A phenylalanine on a helix, next to a stretch of strand with backbone free for pairing, marked this site on an aspartate kinase from Clostridia. The binder was a nanobody, numbered here sequentially along its chain. All structures and binding outcomes came from computer prediction, and none was measured experimentally.

Target sequence: MSKFNPVIKTCEDVTLIKLMNVPSDMVFIGEVFGKIAELSVDVNMISLSEKSNRSVLAFTVKDDDFIKTVEYTSKLKDGSVKPIVSSGNCIISIVDVAMENAPGVAARVFKTLAEANVQIMLITTSESQISVLVTRADFDDAVDSLSRQFV

Starting nanobody: QVQLVESGGGSVQAGGSLRLSCAASGSISSIKGIGWFRQAPGKEREGVAALIPEFDVLYYANSVKGRFTVSLDNAKNTVYLQMNSLKPEDTALYYCAASLSLSPRVLNNGNMDYWGQGTQVTVSA

A model of the two together, with the target as the first chain:
């Protein structure tokens, strides 16, 4: 029986890009990430929030890929796309293949970071991984708190 | 050379609004990023809001998101900071700053080449 014993991984120098009021159209979303892939920009975290015909599309790139990414988004013909950007952030990932058999890990992550007064900017999950985006200012406290809780 | 002149500071009760203006002059075609910083007594100067005009990109500090809006009037070469729902902790000397280079970290002090003299904002409880 696998024991939950996660590894904490980190990634620094991360830019969050939020595209406000984008079409909820899956063709448009696919075109955006298709073009980003053509630019050889690695996207780590993606979040899409939908309201009827309009969405907020949020995603992360490395700081070094920021300029070419926003150069592309500035050419989007929708006219309503105005990126809101935050740079110099950090991703913290809790990784364990046994996570699918350990319910309540996400709740422990939220509780731990809340008690440390760490704001989560974005969160993604899978069966084996929880990733959170935090500011550089919160990074050390977030890593220390999560390490005490899970490692 | 770039000159930046701030205006619009003043005193207001908590919950109130103010609009700051930053008039830019001189070699303004060289500006790649422009925005607002603030310094409260006894604290380090921090980025508040900024923009990259070429790509229409906006930056906001987490502490002001949803309350402050930065904008640019190209015809007047003026950057605005609309401040709503003001709190006592927004009390600070507010500076306009401009960068001659593109950077993902527009809200960092070290990336700014020109600074205004500052305009005081005071929010009373």
């Amino acid at each position: 029986m696998s024991k939950f014993n996660p590894v904490i991984k980190t990634c620094e120098d991360v830019t969050l890009i939020k595209l406000m009021n984008v079409p909820s159209d899956m063709v448009f979303i696919g075109e955006v990430f298709g073009k980003i892939a053509e630019l050889s920009v690695d996207v780590n975290m993606i979040s899409l929030s939908e309201k009827s015909n309009r969405s907020v599309l949020a995603f992360t790139v490395k700081d070094d890929d920021f300029i070419k990414t926003v150069e592309y988004t500035s050419k989007l013909k929708d006219g309503s796309v105005k990126p809101i950007v935050s740079s110099g952030n950090c991703i913290i990932s809790i990784v364990d293949v046994a996570m699918e058999n350990a319910p309540g890990v996400a709740a422990r992550v939220f509780k731990t970071l809340a008690e440390a007064n760490v704001q989560i900017m974005l969160i993604t999950t899978s069966e084996s991984q929880i990733s959170v985006l935090v500011t550089r200012a919160d990074f050390d406290d977030a890593v220390d708190s999560l390490s005490r809780q899970f490692v | 050379q770039v000159q930046l002149v701030e205006s619009g500071g003043g005193s207001v009760q908590a919950g109130g609004s103010l609009r700051l203006s930053c008039a830019a002059s001189g070699s303004i075609s060289s500006i790649k990023g422009i925005g607002w910083f603030r310094q409260a007594p006894g604290k380090e100067r921090e980025g508040v809001a900024a923009l990259i005009p070429e790509f229409d990109v906006l930056y906001y500090a987490n502490s002001v998101k949803g309350r402050f809006t930065v904008s640019l009037d190209n015809a007047k070469n003026t950057v605005y900071l609309q401040m709503n729902s003001l709190k006592p902790e927004d009390t600070a000397l507010y500076y306009c700053a401009a960068s001659l280079s593109l950077s993902p970290r527009v809200l960092n002090n070290g990336n700014m080449d020109y600074w205004g003299q500052g305009t005081q904002v005071t929010v009373s409880a």

At the start, the nanobody's Ile52 and Tyr59 in CDR2 and Pro104 in CDR3 gathered around that phenylalanine, the target's Phe66. Nanobody Leu58 paired its backbone with target Pro83 and Val85, while nanobody Asp56 and Arg105 supplied salt bridges. Every edit was made in the nanobody, on the best design so far, called the working design.

## Position 108

Asn108Glu, in CDR3, was predicted to improve binding. Neither side chain touched the target steadily, and the salt bridge from Asp56 to target Lys82 disappeared, so the contacts did not explain the gain. Glu108 entered the working design.

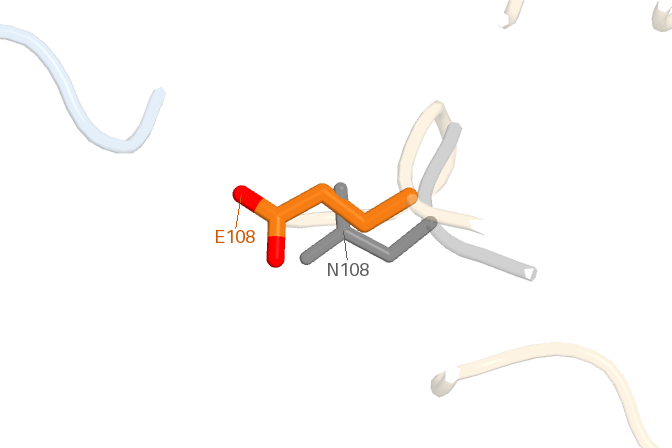
Asn108Glu, with no target residue near enough to draw; close-ups show old side chains in gray, new ones in orange and target residues in blue. These views use one predicted model apiece and draw its polar contacts as dashes; the discussion ignores those that don't recur across predictions.

## Positions 52, 58 and 105

Ile52Leu, Leu58Trp and Arg105Trp together gave a far poorer predicted binder. Leu52 still met target Phe66, and Trp58 kept the backbone pairing while resting against target Lys82 and Pro83. Trp105 lay against target Asp63 and Gly88 but gave up arginine's salt bridges to Asp13 and Asp63. No single edit could be blamed.

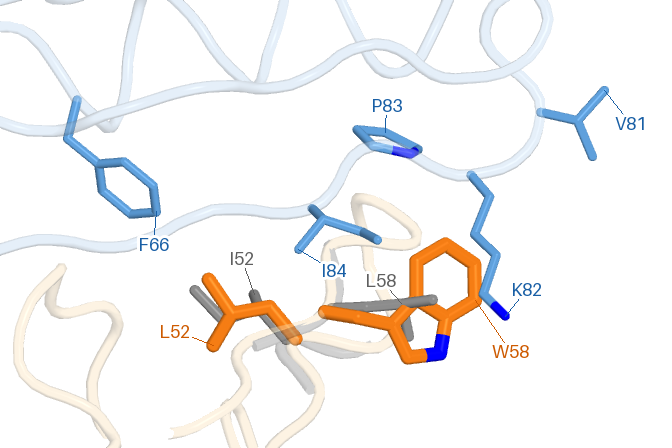
Leu58Trp and Ile52Leu, with target Phe66, Lys82, Pro83 and Ile84.

## Positions 55, 57 and 105

The variant with Phe55His, Val57Ile and Arg105Gln scored far below the working design and could not be placed reliably. Phe55 had covered target Val70, Glu71 and Ser74, and Val57 had touched Val70, Pro83 and Val85. Disturbing this largely nonpolar patch, removing arginine's charge, or both may have been responsible.

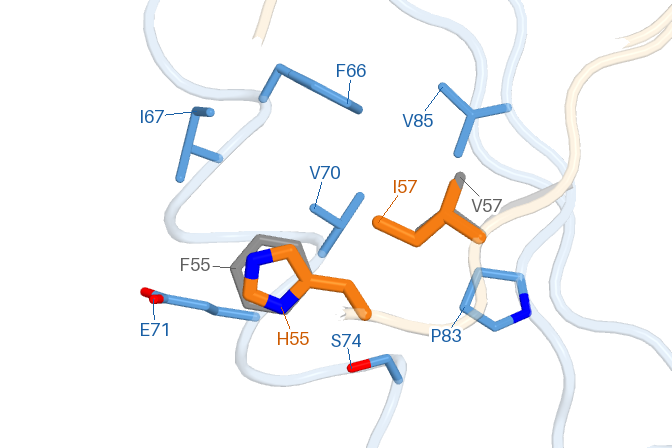
Phe55His and Val57Ile, with target Val70, Glu71, Ser74, Pro83 and Val85.

## Glutamate at 105

Arg105Glu was predicted to impair binding severely, and the docking became uncertain. Arginine had paired with target Asp13 and Asp63, so an acid here probably met repulsion, despite the target's nearby Arg136.

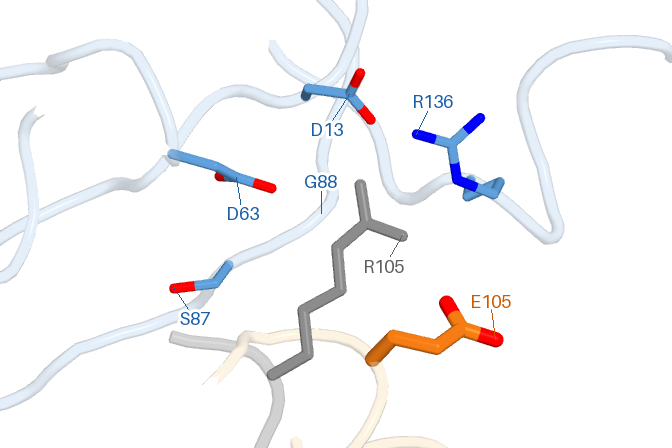
Arg105Glu laid onto the earlier design's pose, with target Asp13, Asp63 and Arg136.

## Serine at 105

Arg105Ser also underperformed heavily in silico, with no trustworthy pose. Serine brought no negative charge, which suggested that simply losing a side chain able to reach the target's aspartates was costly.

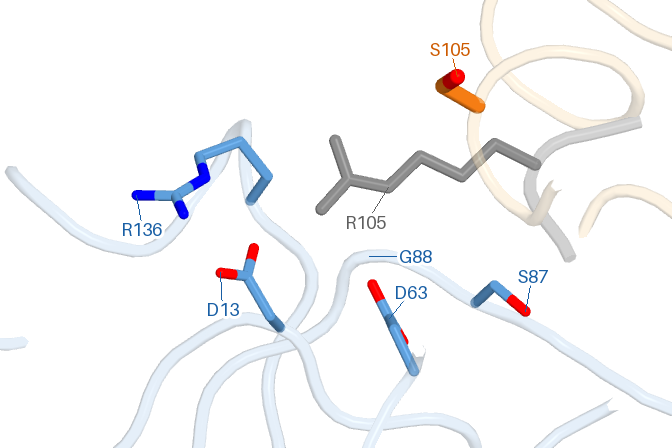
Arg105Ser, with target Asp13, Asp63 and Arg136.

## Positions 56, 105 and 106

Combining Asp56Asn, Arg105Lys and Val106Ser made a much poorer predicted binder, whose position remained unresolved. Asp56 had leaned on target Lys82, and Val106 had made no lasting contact. Lysine preserved the charge but lacked arginine's flat hydrogen-bonding group, though the accompanying edits prevented a verdict on it.

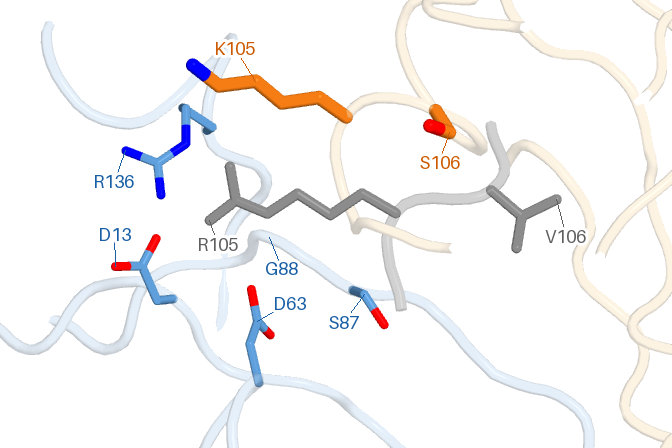
Arg105Lys and Val106Ser laid onto the earlier design's pose, with target Asp13, Asp63 and Arg136.

## Tyrosine at 105

The Arg105Tyr variant outperformed the working design in silico. Tyrosine gave up the salt bridges but both packed against and hydrogen-bonded to target Asp63, and it removed a positive charge from beside target Arg136. Elsewhere, Tyr59 gained contact with target Ser86, and Pro104 left Asp63. Reach and a well-placed polar group apparently mattered more than charge. Tyr105 was carried forward.

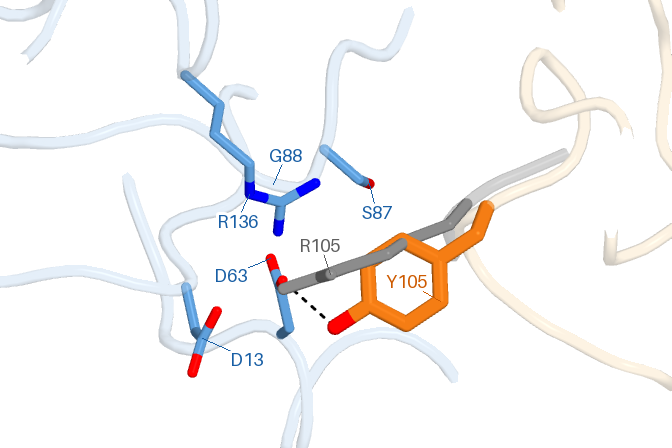
Arg105Tyr, with target Asp13, Asp63 and Arg136.

## Position 55

Phe55Tyr left predicted binding about level. Either ring lay across target Val70, Glu71 and Ser74, and the hydroxyl found no new partner. Phe55 stayed.

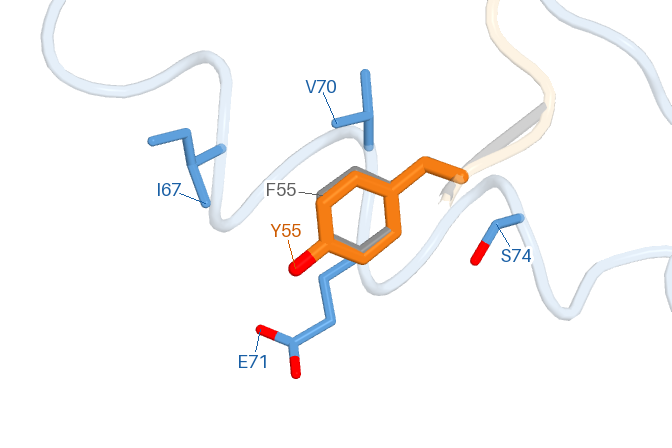
Phe55Tyr, with target Ile67, Val70, Glu71 and Ser74.

## Positions 57, 58 and 104

With Val57Met, Leu58Trp and Pro104Glu, the variant scored far below the working design, and no dependable complex emerged. Val57 and Pro104 had both touched target Phe66, while Leu58 had rested on Ile84. Extra bulk or a charge beside the aromatic ring could have spoiled the fit, but the effects were inseparable.

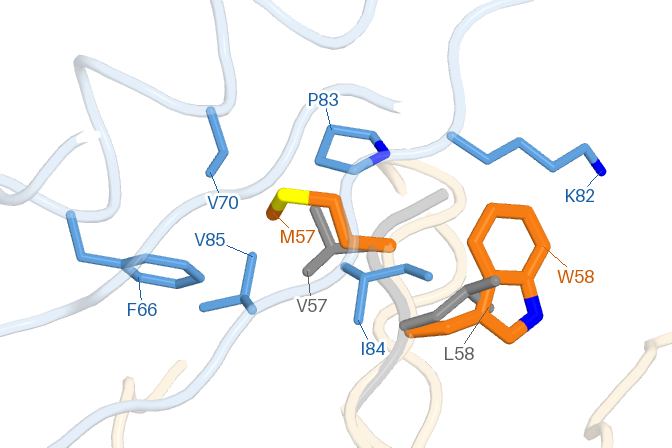
Val57Met and Leu58Trp laid onto the earlier design's pose, with target Phe66, Val70, Ile84 and Val85.

## Position 112

Met112Tyr, in CDR3, was predicted to impair binding sharply. Neither residue held a contact with the target. Although Tyr105 gained target Gly88, Phe55 lost Ser74, Val57 lost Pro83 and Tyr59 lost Ser86. The ring may have altered the loop and shifted the nanobody indirectly.

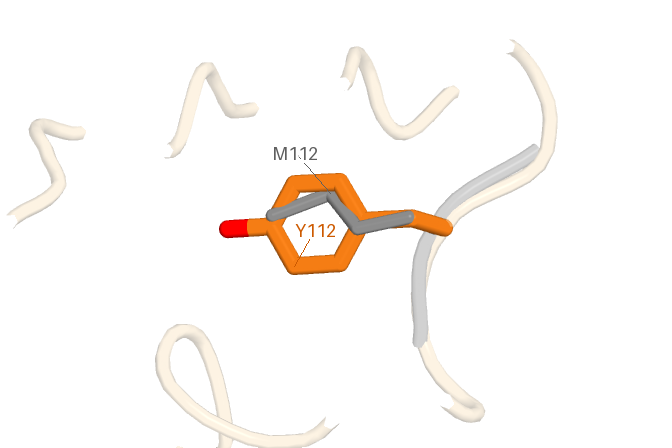
Met112Tyr, with no target residue close enough to show.

## Positions 56, 105 and 109

Asp56Gly, Tyr105Arg and Asn109Glu jointly underperformed by a wide margin in silico. Gly56 lost the salt bridge to target Lys82, which had reappeared in the working design. Arg105 regained target Asp13 and Asp63 along with its unfavorable neighbor Arg136, and position 109 stayed out of contact. The reversal at 105 plausibly contributed, but was not isolated.

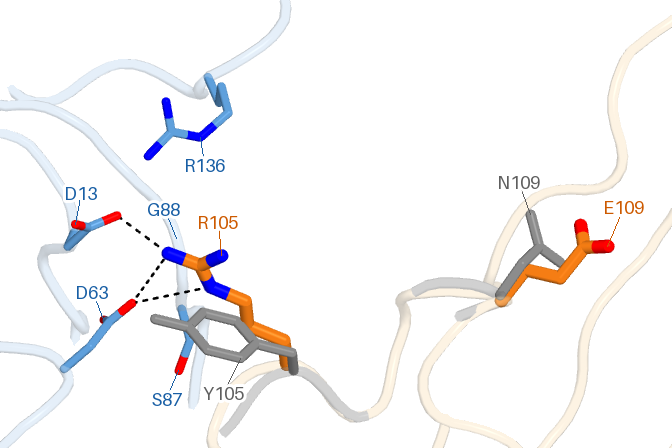
Tyr105Arg and Asn109Glu, with target Asp13, Asp63 and Arg136.

## Position 52

Ile52Phe produced a far poorer predicted binder. The new ring still touched target Phe66, but Val57 no longer did. The larger side chain probably crowded a space that several residues shared.

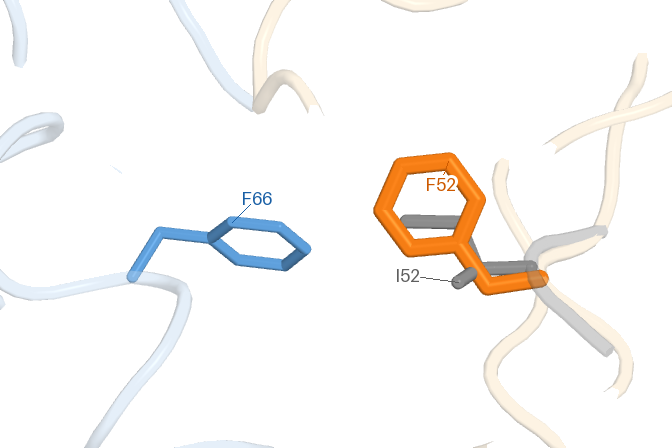
Ile52Phe, with target Phe66.

## Position 104

The Pro104Val variant scored well below the working design. Valine kept target Phe66 and added packing on Asp63 and a backbone hydrogen bond to Ser87. Across the interface, however, Phe55 lost target Val70 and Ser74, and Tyr59 lost Ser86. Proline's rigidity may have held CDR3 in a shape that let both loops settle.

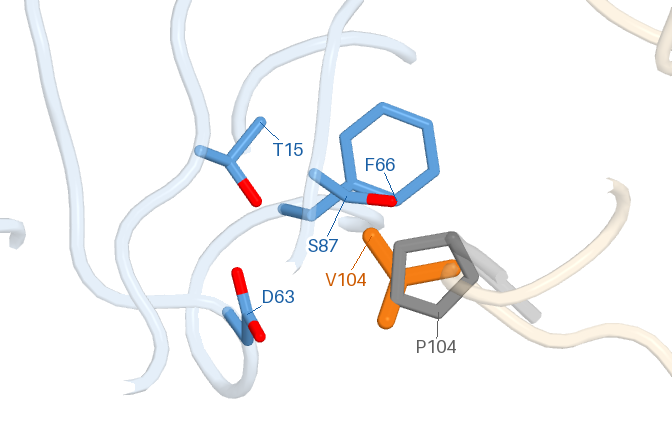
Pro104Val, with target Thr15, Asp63, Phe66 and Ser87.

## Position 58

Leu58Gly was predicted to weaken binding greatly. Glycine kept the backbone bond to target Val85 but lost the one to Pro83, along with the packing on Ile84. Asp56 and Val57 also stopped packing against target Lys82 and Phe66, respectively. Flexible glycine likely made a poor partner for the target's strand.

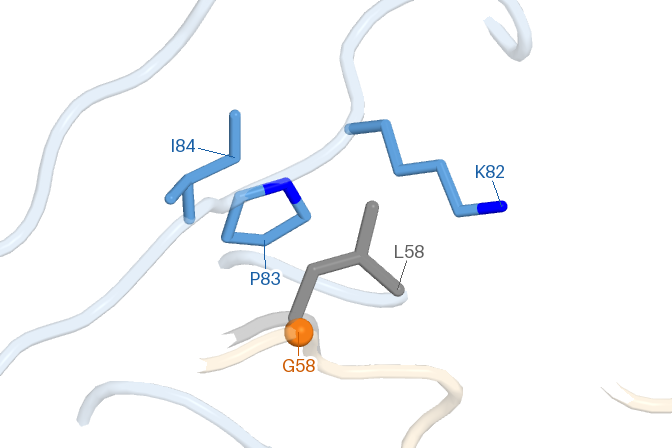
Leu58Gly, with target Lys82, Pro83 and Ile84.

## Positions 28, 56 and 106

Ile28Thr, Asp56Gly and Val106Met together yielded a better predicted binder. Positions 28, in CDR1, and 106 had no stable target contact before or after. Gly56 gave up the salt bridge and only grazed target Lys82 and Pro83, while Tyr59 lost Phe66 and Ser86. These contacts offered no explanation, though the salt bridge was evidently dispensable in this combination. All three edits joined the working design.

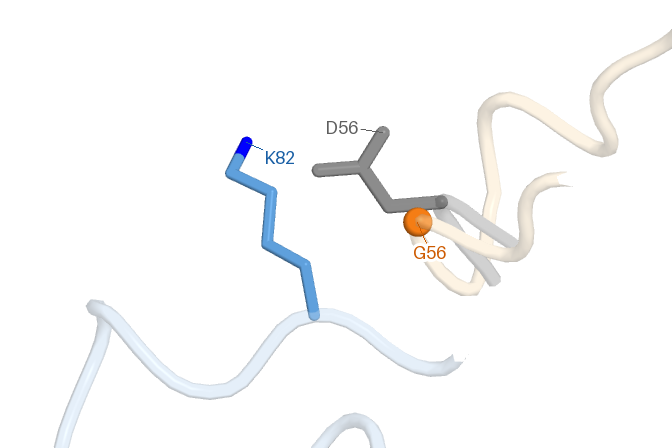
Asp56Gly, with target Lys82.

## Position 102

Leu102Val, in CDR3, made no clear difference in silico. Leucine had merely brushed target Ile67 and valine packed against it, suggesting that this contact mattered little. Leu102 remained.

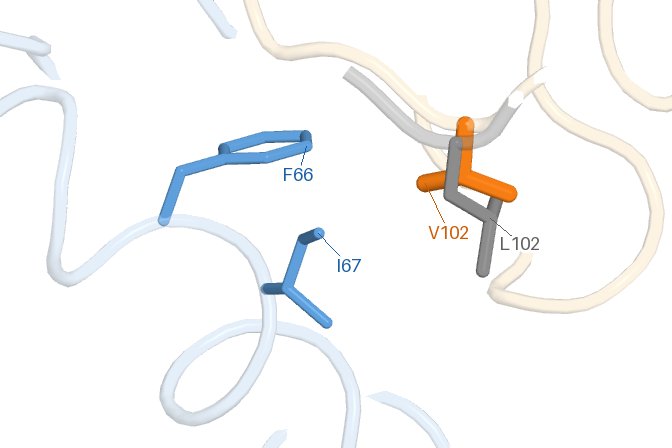
Leu102Val, with target Phe66 and Ile67.

## Position 55 revisited

On the updated working design, Phe55Tyr again scored about even. The ring covered the same target residues, Val70, Glu71 and Ser74, so the hydroxyl seemed tolerated but unhelpful. It was not adopted.

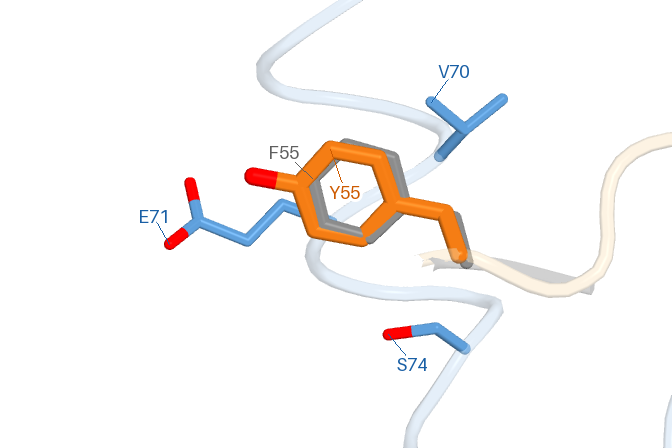
Phe55Tyr, with target Val70, Glu71 and Ser74.

## Position 52 revisited

Ile52Phe, repeated in this new background, underperformed in silico, though less severely than before. Both side chains touched target Phe66. Crowding remained plausible, but no lost contact confirmed it, and Ile52 stayed.

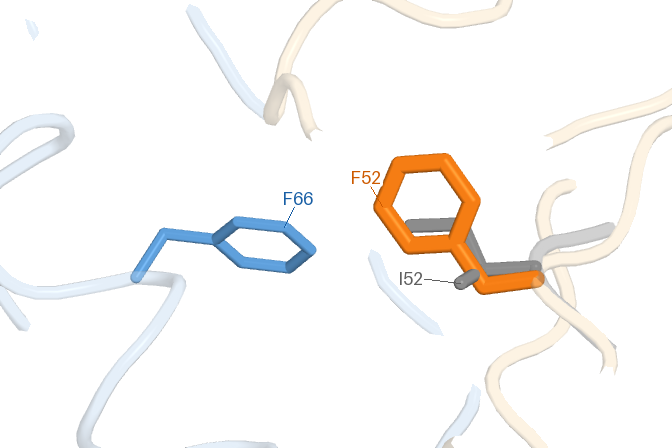
Ile52Phe beside target Phe66.

## The resulting design

The best design overall carried Ile28Thr, Asp56Gly, Arg105Tyr, Val106Met and Asn108Glu. It was a far better predicted binder than the starting nanobody, with a confidently modelled interface.

Final nanobody: QVQLVESGGGSVQAGGSLRLSCAASGSTSSIKGIGWFRQAPGKEREGVAALIPEFGVLYYANSVKGRFTVSLDNAKNTVYLQMNSLKPEDTALYYCAASLSLSPYMLENGNMDYWGQGTQVTVSA

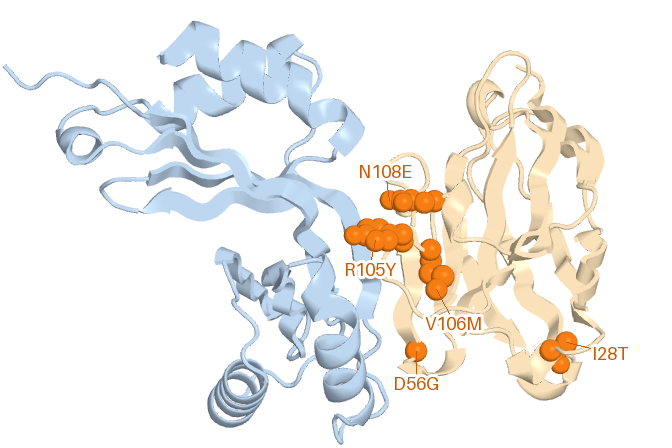
The whole final complex, with the target pale blue, the nanobody pale orange and side chains that differ from the start as orange spheres.

## What this target wants

The predictions favored compact nonpolar side chains around target Phe66, supplied by the nanobody's Ile52, Val57 and Pro104. They were equally content with phenylalanine or tyrosine at 55, lying over the target's helical Val70, Glu71 and Ser74. Along the target's strand, they favored Leu58, pairing its backbone with Pro83 and Val85 and covering Ile84, with Tyr59 resting on Val85. At 105 they preferred tyrosine, which could both pack against and hydrogen-bond to target Asp63, over arginine and its salt bridges.

The predictions argued against phenylalanine at 52, glycine at 58, valine at 104, and serine or glutamate at 105. Positions without steady target contact also needed care, since glutamate at 108 improved predicted binding while tyrosine at 112 greatly impaired it.